The target is the spore coat protein from Clostridia, in a stretch that may be a single domain of it: MSQQLSQKDLLYLTDHLDIEKQQVQMFTESANQCSDPQCKRMFQDIANMHQRHFDTLSKHISSGRMMS
The binder is a nanobody, numbered sequentially along the chain as the target is, and it starts as: QVQLQESGGGLVQPGGSLRLSCAASGRIFSKDKASWFRQAPGKEREFVAVAMGSGSDAFYADSVQGRFTVSRDDAKNTVYLQMNSLKPEDTAVYYCAIVVREGGVRRAAYWGQGTQVTVSS

A model of the two together, with the target as the first chain:
């Protein structure tokens, strides 16, 4: 049964949003610094994974509900 | 010790606008996340908006997206909720809230006393 998003849960979710955003930025920069195409692709793939996590967390916040 | 005081609520017609303020004392909140919740009679308190402390990012409940804007004035230690295109279903007591980190744990949740918003023709 879903529950309304508490302030404490919101803090945890938004802290994780900050972390995911930082990871996207870091791996994007790592990809830009690579000269090897496979290295670039690896870091871009990792950055994209963190972007998907960011989007998932954002959706939960926008819904105002937590799955219990 | 943190104290929060909301203001700016009132009676407004559908389609109208209000700006809520949440003034904080006892702590500078420039890096803390500040949020708005609301509670209508007979309903659970629900998330409305959050202003992130690291820049100008903000997130909104789907029900208010595009109509409400949260902002902060760090010099005044105040968080705002601009509410546009108000609907009767926005009628609620609006609360601002922060959770501050004390000693490495998130244990001090601070709430204002709330301000009533009534949207009625």
């Amino acid at each position: 049964m879903s529950q309304q998003l508490s302030q404490k849960d919101l803090l945890y979710l938004t802290d994780h949003l900050d972390i995911e955003k930082q990871q996207v930025q870091m791996f994007t920069e790592s990809a830009n610094q690579c000269s090897d195409p496979q290295c670039k692709r690896m870091f871009q793939d990792i950055a994209n994974m963190h972007q998907r996590h960011f989007d998932t967390l954002s959706k939960h916040i926008s819904s105002g509900r937590m799955m219990s | 010790q943190v104290q929060l005081q909301e203001s700016g609520g009132g009676l407004v017609q559908p389609g109208g606008s209000l700006r809520l303020s949440c003034a904080a004392s006892g702590r500078i909140f420039s890096k803390d996340k500040a949020s708005w919740f609301r509670q209508a009679p007979g309903k659970e308190r629900e998330f409305v908006a959050v202003a992130m402390g690291s820049g100008s990012d903000a997130f909104y409940a789907d029900s208010v997206q595009g109509r409400f804007t949260v902002s902060r004035d760090d010099a005044k230690n105040t968080v705002y909720l601009q509410m546009n295109s108000l609907k009767p279903e926005d009628t609620a007591v609006y609360y601002c809230a922060i959770v501050v980190r004390e000693g490495g744990v998130r244990r001090a949740a601070y709430w204002g006393q709330g301000t009533q918003v009534t949207v009625s023709s």
Every structure and every outcome below is a computer prediction; no assay has measured any of this binding.

The first trial makes the mutation G103Y in the binder's CDR3. G103 has no lasting contact with the target, so a large aromatic ring replaces a residue with no side chain at a spot facing away from the interface. The variant is predicted to bind about as well as the starting design, which stays the running best. Y103 finds no lasting contact either, which probably explains why so large a change matters so little.

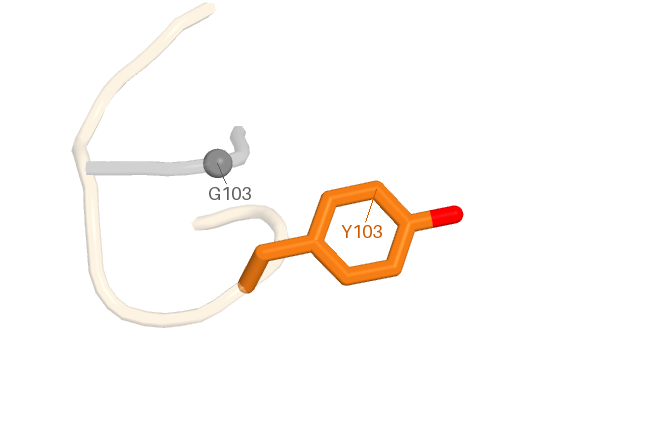
Close-up of the binder mutation G103Y, with the old side chain in gray and the new one in orange; no target residue is near enough to be drawn in blue. The close-ups each come from a single predicted structure, whose polar contacts are dashed; a bond that most other predictions lack is treated as absent in the text.

The second trial combines V50L/F59T/I98T/V99Y. In CDR2, V50 lies against the target's L10 and T14, and F59 against L17, F54 and S58. In CDR3, I98 grazes Q7, while V99 touches Q7 and L11. The combination is a poorer predicted binder, and the running best is unchanged. The model gives no reliable placement for the variant, so its new contacts can't be read. F59T does replace a large hydrophobic side chain with a small polar one, which may contribute, but the four mutations can't be separated.

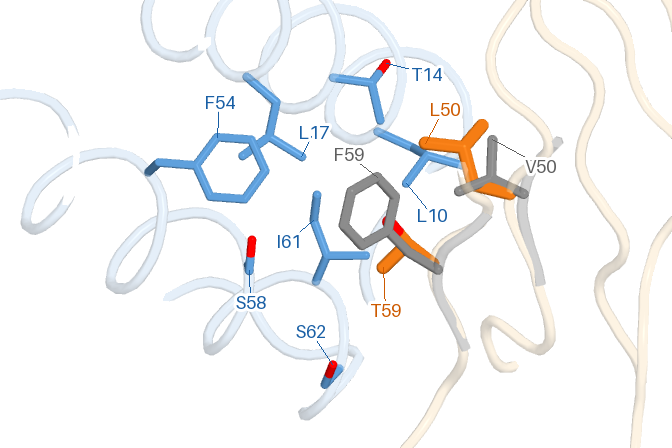
Close-up of F59T and V50L, laid onto the earlier design's pose, with target residues L10, T14, L17, F54, S58, I61 and S62.

Next comes K33F, a single mutation in CDR1. K33 rests on the target's T14 and forms salt bridges with D15 and D18. The variant comes out behind in the prediction and is not carried forward. Its placement is again unreliable, but phenylalanine has no charge with which to answer two aspartates, and that is the likely reason.

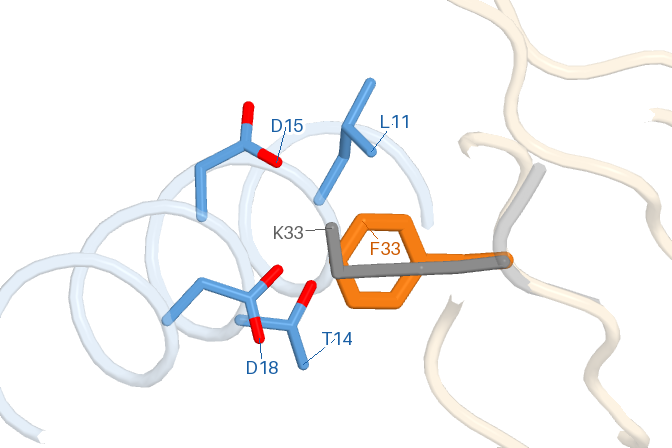
Close-up of K33F, laid onto the earlier design's pose, with target residues L11, T14, D15 and D18.

The fourth trial is A97V, in CDR3, where A97 sits against the target's Q7. The variant is a better predicted binder, and V97 becomes part of the running best. V97 touches the same glutamine as before; the likely gain is the slightly larger hydrophobic surface it offers.

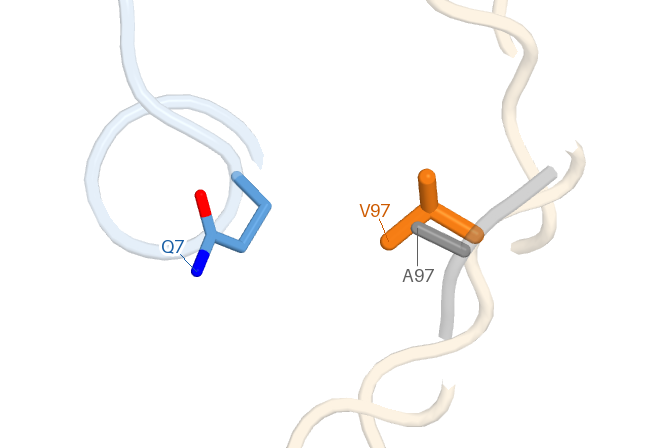
Close-up of A97V beside target residue Q7.

On this new background, the fifth trial makes K33V/M52L/D57P/A109D. K33 still pairs with D15 and D18, M52 in CDR2 lies against T14, D57 in CDR2 forms a salt bridge with the target's K21, and A109 in CDR3 only brushes Q7. The result is a predicted loss, and the running best stays as it was. No dependable pose emerges. K33V and D57P each remove a charge that had an opposite partner on the target, a plausible cost, though the trial can't divide the loss among its four mutations.

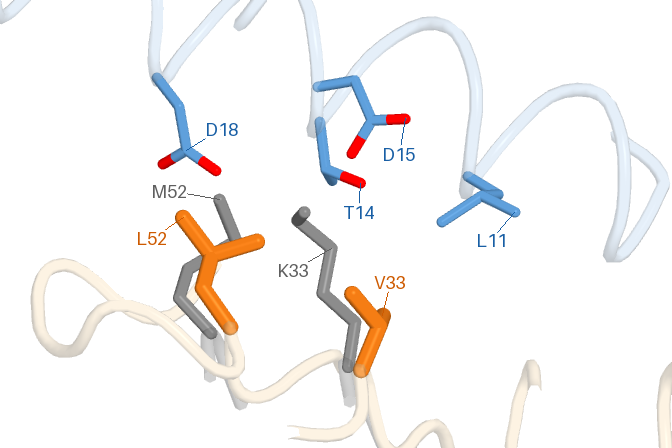
Close-up of K33V and M52L, laid onto the earlier design's pose, with target residues L11, T14, D15 and D18.

The sixth trial makes one of those mutations alone, A109D, putting a negative charge where a small side chain grazed Q7. It is a far poorer predicted binder, and A109 is kept. The pose is too uncertain to show what D109 touches, so the contacts don't explain the size of the loss.

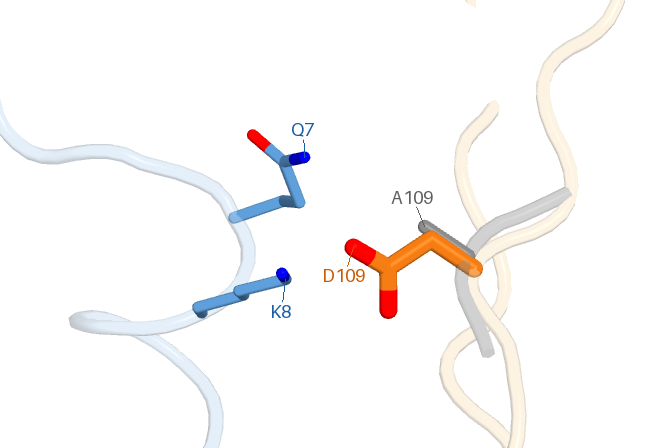
Close-up of A109D, laid onto the earlier design's pose, with target residues Q7 and K8.

V99L follows, in CDR3. In the running best, V99 touches only the target's L11. The variant comes out ahead in the prediction, and L99 is carried forward. It reaches Q7, L10 and L11, and the neighboring A109 now rests on Q7 as well. The longer hydrophobic side chain probably covers more of this greasy patch.

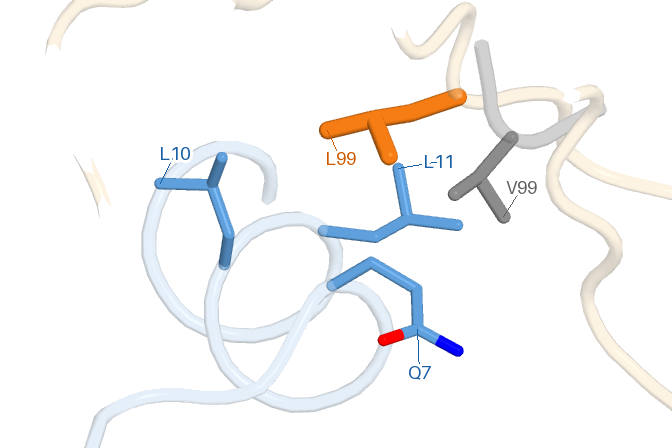
Close-up of V99L, with target residues Q7, L10 and L11.

The eighth trial brings back A109D, this time with company: F59I/R107P/A109D. F59 lies against L17, F54 and S58; R107, in CDR3, touches L11 and Y12 and forms a salt bridge with D15; A109 rests on Q7. The combination is a better predicted binder, and all three mutations join the running best. I59 now meets L17 and I61, P107 only skims L11, and D109 hydrogen-bonds to Q7 and forms a salt bridge with K8. D109's opposite charge to K8 may help, but the three mutations share the credit. That A109D fails alone on an earlier background suggests its effect depends on its surroundings.

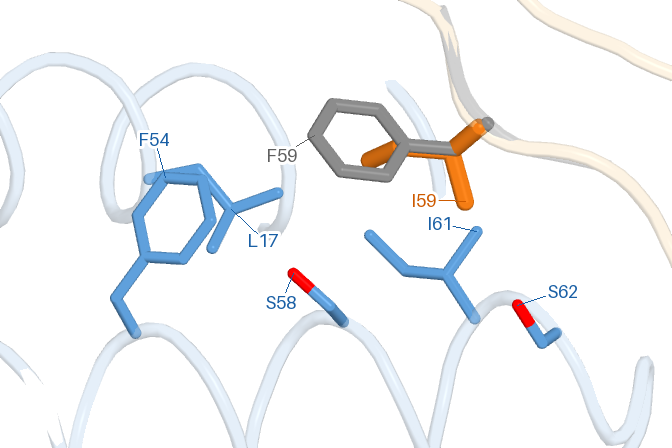
Close-up of F59I, with target residues L17, F54, S58, I61 and S62.

The ninth trial, L99F/P107L/D109E, alters three CDR3 positions: L99 on Q7, L10 and L11; P107 at the edge of L11; and D109 with its polar contacts to Q7 and K8. The prediction falls far behind, and none of the three is kept. F99 holds L10 and L11 but loses Q7, and L107 settles on L11. E109 still touches Q7, yet its hydrogen bond and its salt bridge with K8 are gone. Losing those polar links may hurt, although the mutations can't be told apart.

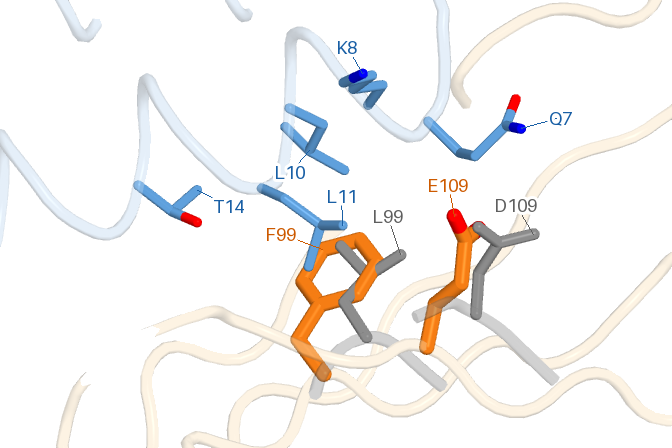
Close-up of L99F and D109E, with target residues Q7, K8, L10, L11 and T14.

Trial ten is D57T/L99E/R101K. D57 pairs with K21, L99 covers its hydrophobic patch, and R101 in CDR3 forms a salt bridge with D15. This is a large predicted loss, and the running best stands. T57 only skims K21 and F54, E99 keeps L11 alone, and K101 barely reaches D15. A charged side chain suits leucines poorly, so L99E is one likely contributor among three.

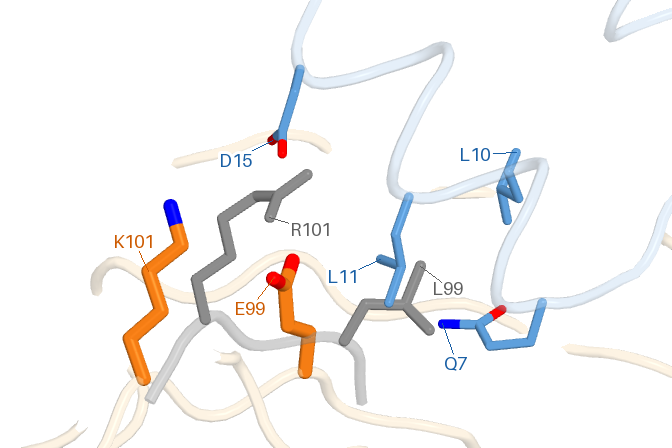
Close-up of L99E and R101K, with target residues Q7, L10, L11 and D15.

The eleventh trial, K33R/I59F/E102D/P107R, keeps the positive charge at K33, restores the starting residues at 59 and 107, and shortens E102, a CDR3 residue with no lasting target contact. Here I59 touches L17 and I61. The variant is a far poorer predicted binder and is set aside. Yet R33 keeps both salt bridges and adds a hydrogen bond to T14, F59 regains L17, F54 and S58, and R107 regains its salt bridge with D15. The contacts do not explain this loss.

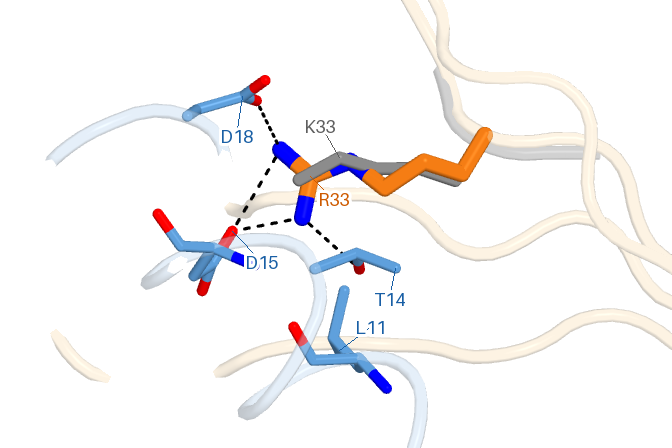
Close-up of K33R, with target residues L11, T14, D15 and D18.

The twelfth trial is D32Y/S56G/A58T/E102D: one mutation in CDR1, two in CDR2 and one in CDR3, none at a residue with a lasting target contact. It is a better predicted binder, and all four mutations are carried forward. The new residues touch nothing on the target either. Around them, V50 gains T14, M52 gains D18 and D57 gains F54, while I59 loses L17. Any benefit is probably indirect, and which mutation brings it is unknown.

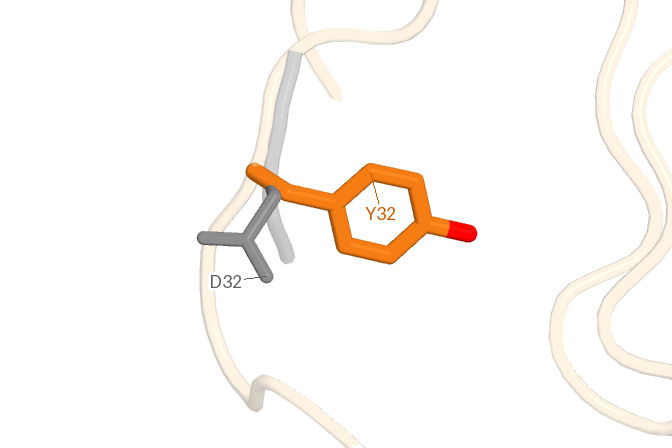
Close-up of D32Y; no target residue is near enough to be drawn.

Trial thirteen makes K33R/L99T/P107F, at the lysine facing D15 and D18, the leucine on Q7, L10 and L11, and the proline skimming L11. The prediction is much worse, and the running best is unchanged. The whole binder shifts. R33 keeps its salt bridges and F107 finds D15, D18 and I19, but T99 only grazes D15, and D109 ends up near D15, where like charges should repel. The shift makes it hard to blame any one mutation.

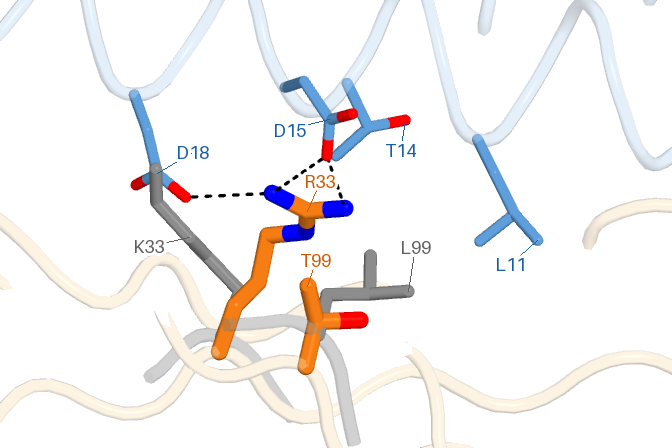
Close-up of K33R and L99T, with the old binder laid onto the new pose, and target residues L11, T14, D15 and D18.

The fourteenth trial, V50L/I59V/R101K/D109S, starts from V50 on L10 and T14, I59 on I61, R101 in its salt bridge with D15, and D109 hydrogen-bonded to Q7. It comes out far behind in the prediction, and nothing is kept. L50 holds the same contacts and V59 even gains S58 and S62. K101, however, loses the salt bridge, S109 loses the hydrogen bond, and L99 drops Q7. The weakened polar contacts are a reasonable suspect, but an unproven one.

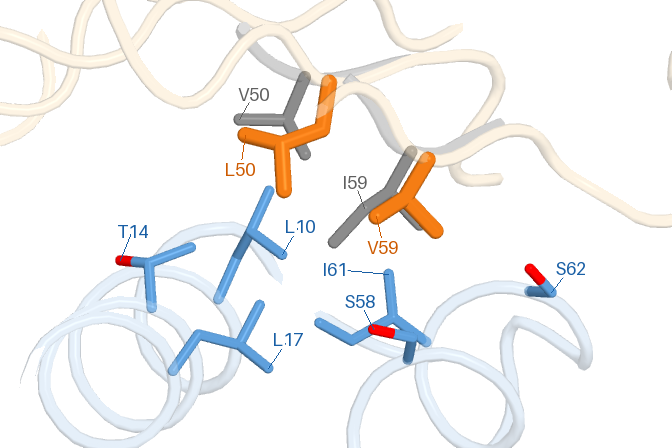
Close-up of I59V and V50L, with target residues L10, T14, L17, S58, I61 and S62.

L99T then appears alone, replacing the leucine that covers Q7, L10 and L11. It is a far poorer predicted binder, and L99 stays. T99 merely brushes L11 and D15, V50 loses T14, and D109 loses its hydrogen bond to Q7. A shorter, more polar side chain probably can't fill the hydrophobic patch.

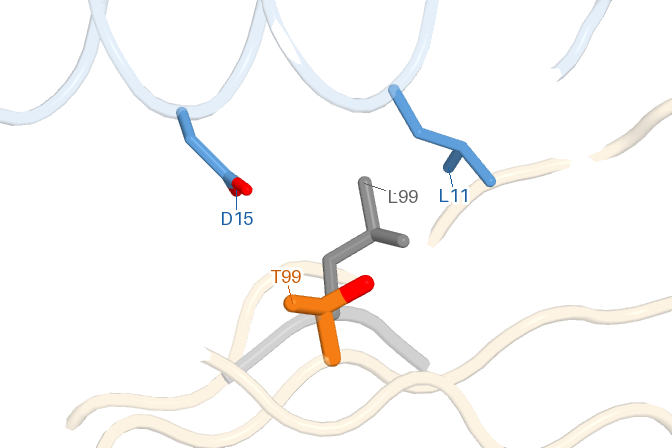
Close-up of L99T, with the old binder laid onto the new pose, and target residues L11 and D15.

The next trial is M52D, in CDR2, where M52 lies against T14, L17 and D18. The prediction drops sharply, and M52 is retained. D52 loses those contacts and sits near D18, so like charges probably repel. New contacts from F47 to L5 and from R101 to Y12 do not make up for it.

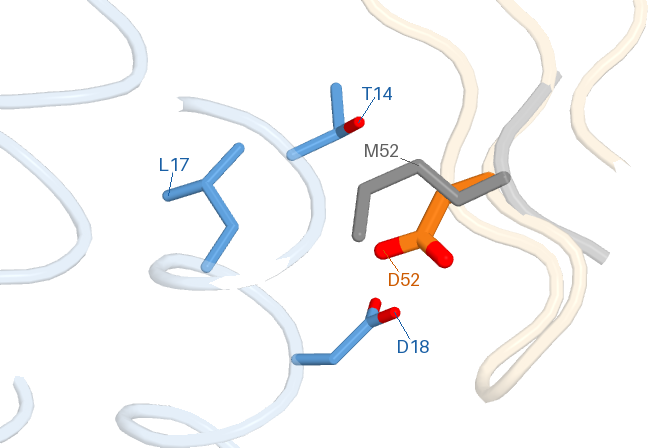
Close-up of M52D, with target residues T14, L17 and D18.

V100Y, in CDR3, swaps a valine that just skims L11 for a bulky aromatic. The predicted binding is about the same, and the running best keeps V100. Y100 also just skims L11, so the added ring apparently finds little to hold.

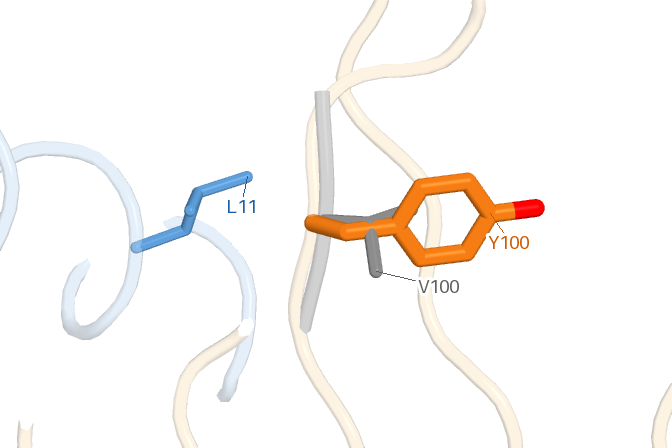
Close-up of V100Y beside target residue L11.

With the trials complete, the overall best is the design from the D32Y/S56G/A58T/E102D trial, which also carries A97V, V99L and F59I/R107P/A109D. It is a far better predicted binder than the starting nanobody: QVQLQESGGGLVQPGGSLRLSCAASGRIFSKYKASWFRQAPGKEREFVAVAMGSGGDTIYADSVQGRFTVSRDDAKNTVYLQMNSLKPEDTAVYYCVILVRDGGVRPADYWGQGTQVTVSS

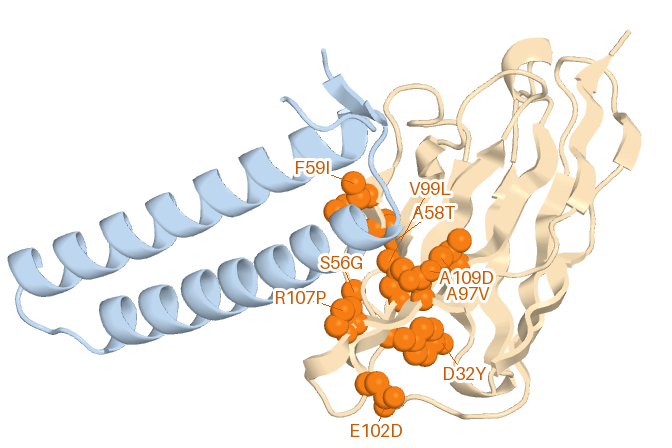
The whole final complex, with the target in pale blue, the binder in pale orange, and the side chains that differ from the start as orange spheres.

The predictions favor a binder that matches this helical surface in both greasiness and charge. Position 99 carries much of the interface and wants a medium-sized hydrophobic side chain over L10 and L11: leucine improves on valine, and threonine alone is costly. Phenylalanine, tyrosine and glutamate there appear only in losing combinations. Position 97 favors valine over alanine beside Q7.

Position 33 wants a positive charge facing D15 and D18. Phenylalanine alone loses, while arginine, which keeps the charge, appears only in losing combinations and remains unresolved. Position 52 wants an uncharged side chain such as methionine, and a negative charge near D18 is best avoided. D57 facing K21 and R101 facing D15 look worth keeping, though their replacements were only ever tried in groups.

Position 109 calls for caution: aspartate fails alone on one background yet belongs to a winning combination on another. Isoleucine at 59 and proline at 107 share that combination's credit, so neither is proven by itself. Finally, bulk at positions 100 and 103 changes little, so effort is better spent where side chains actually meet the target.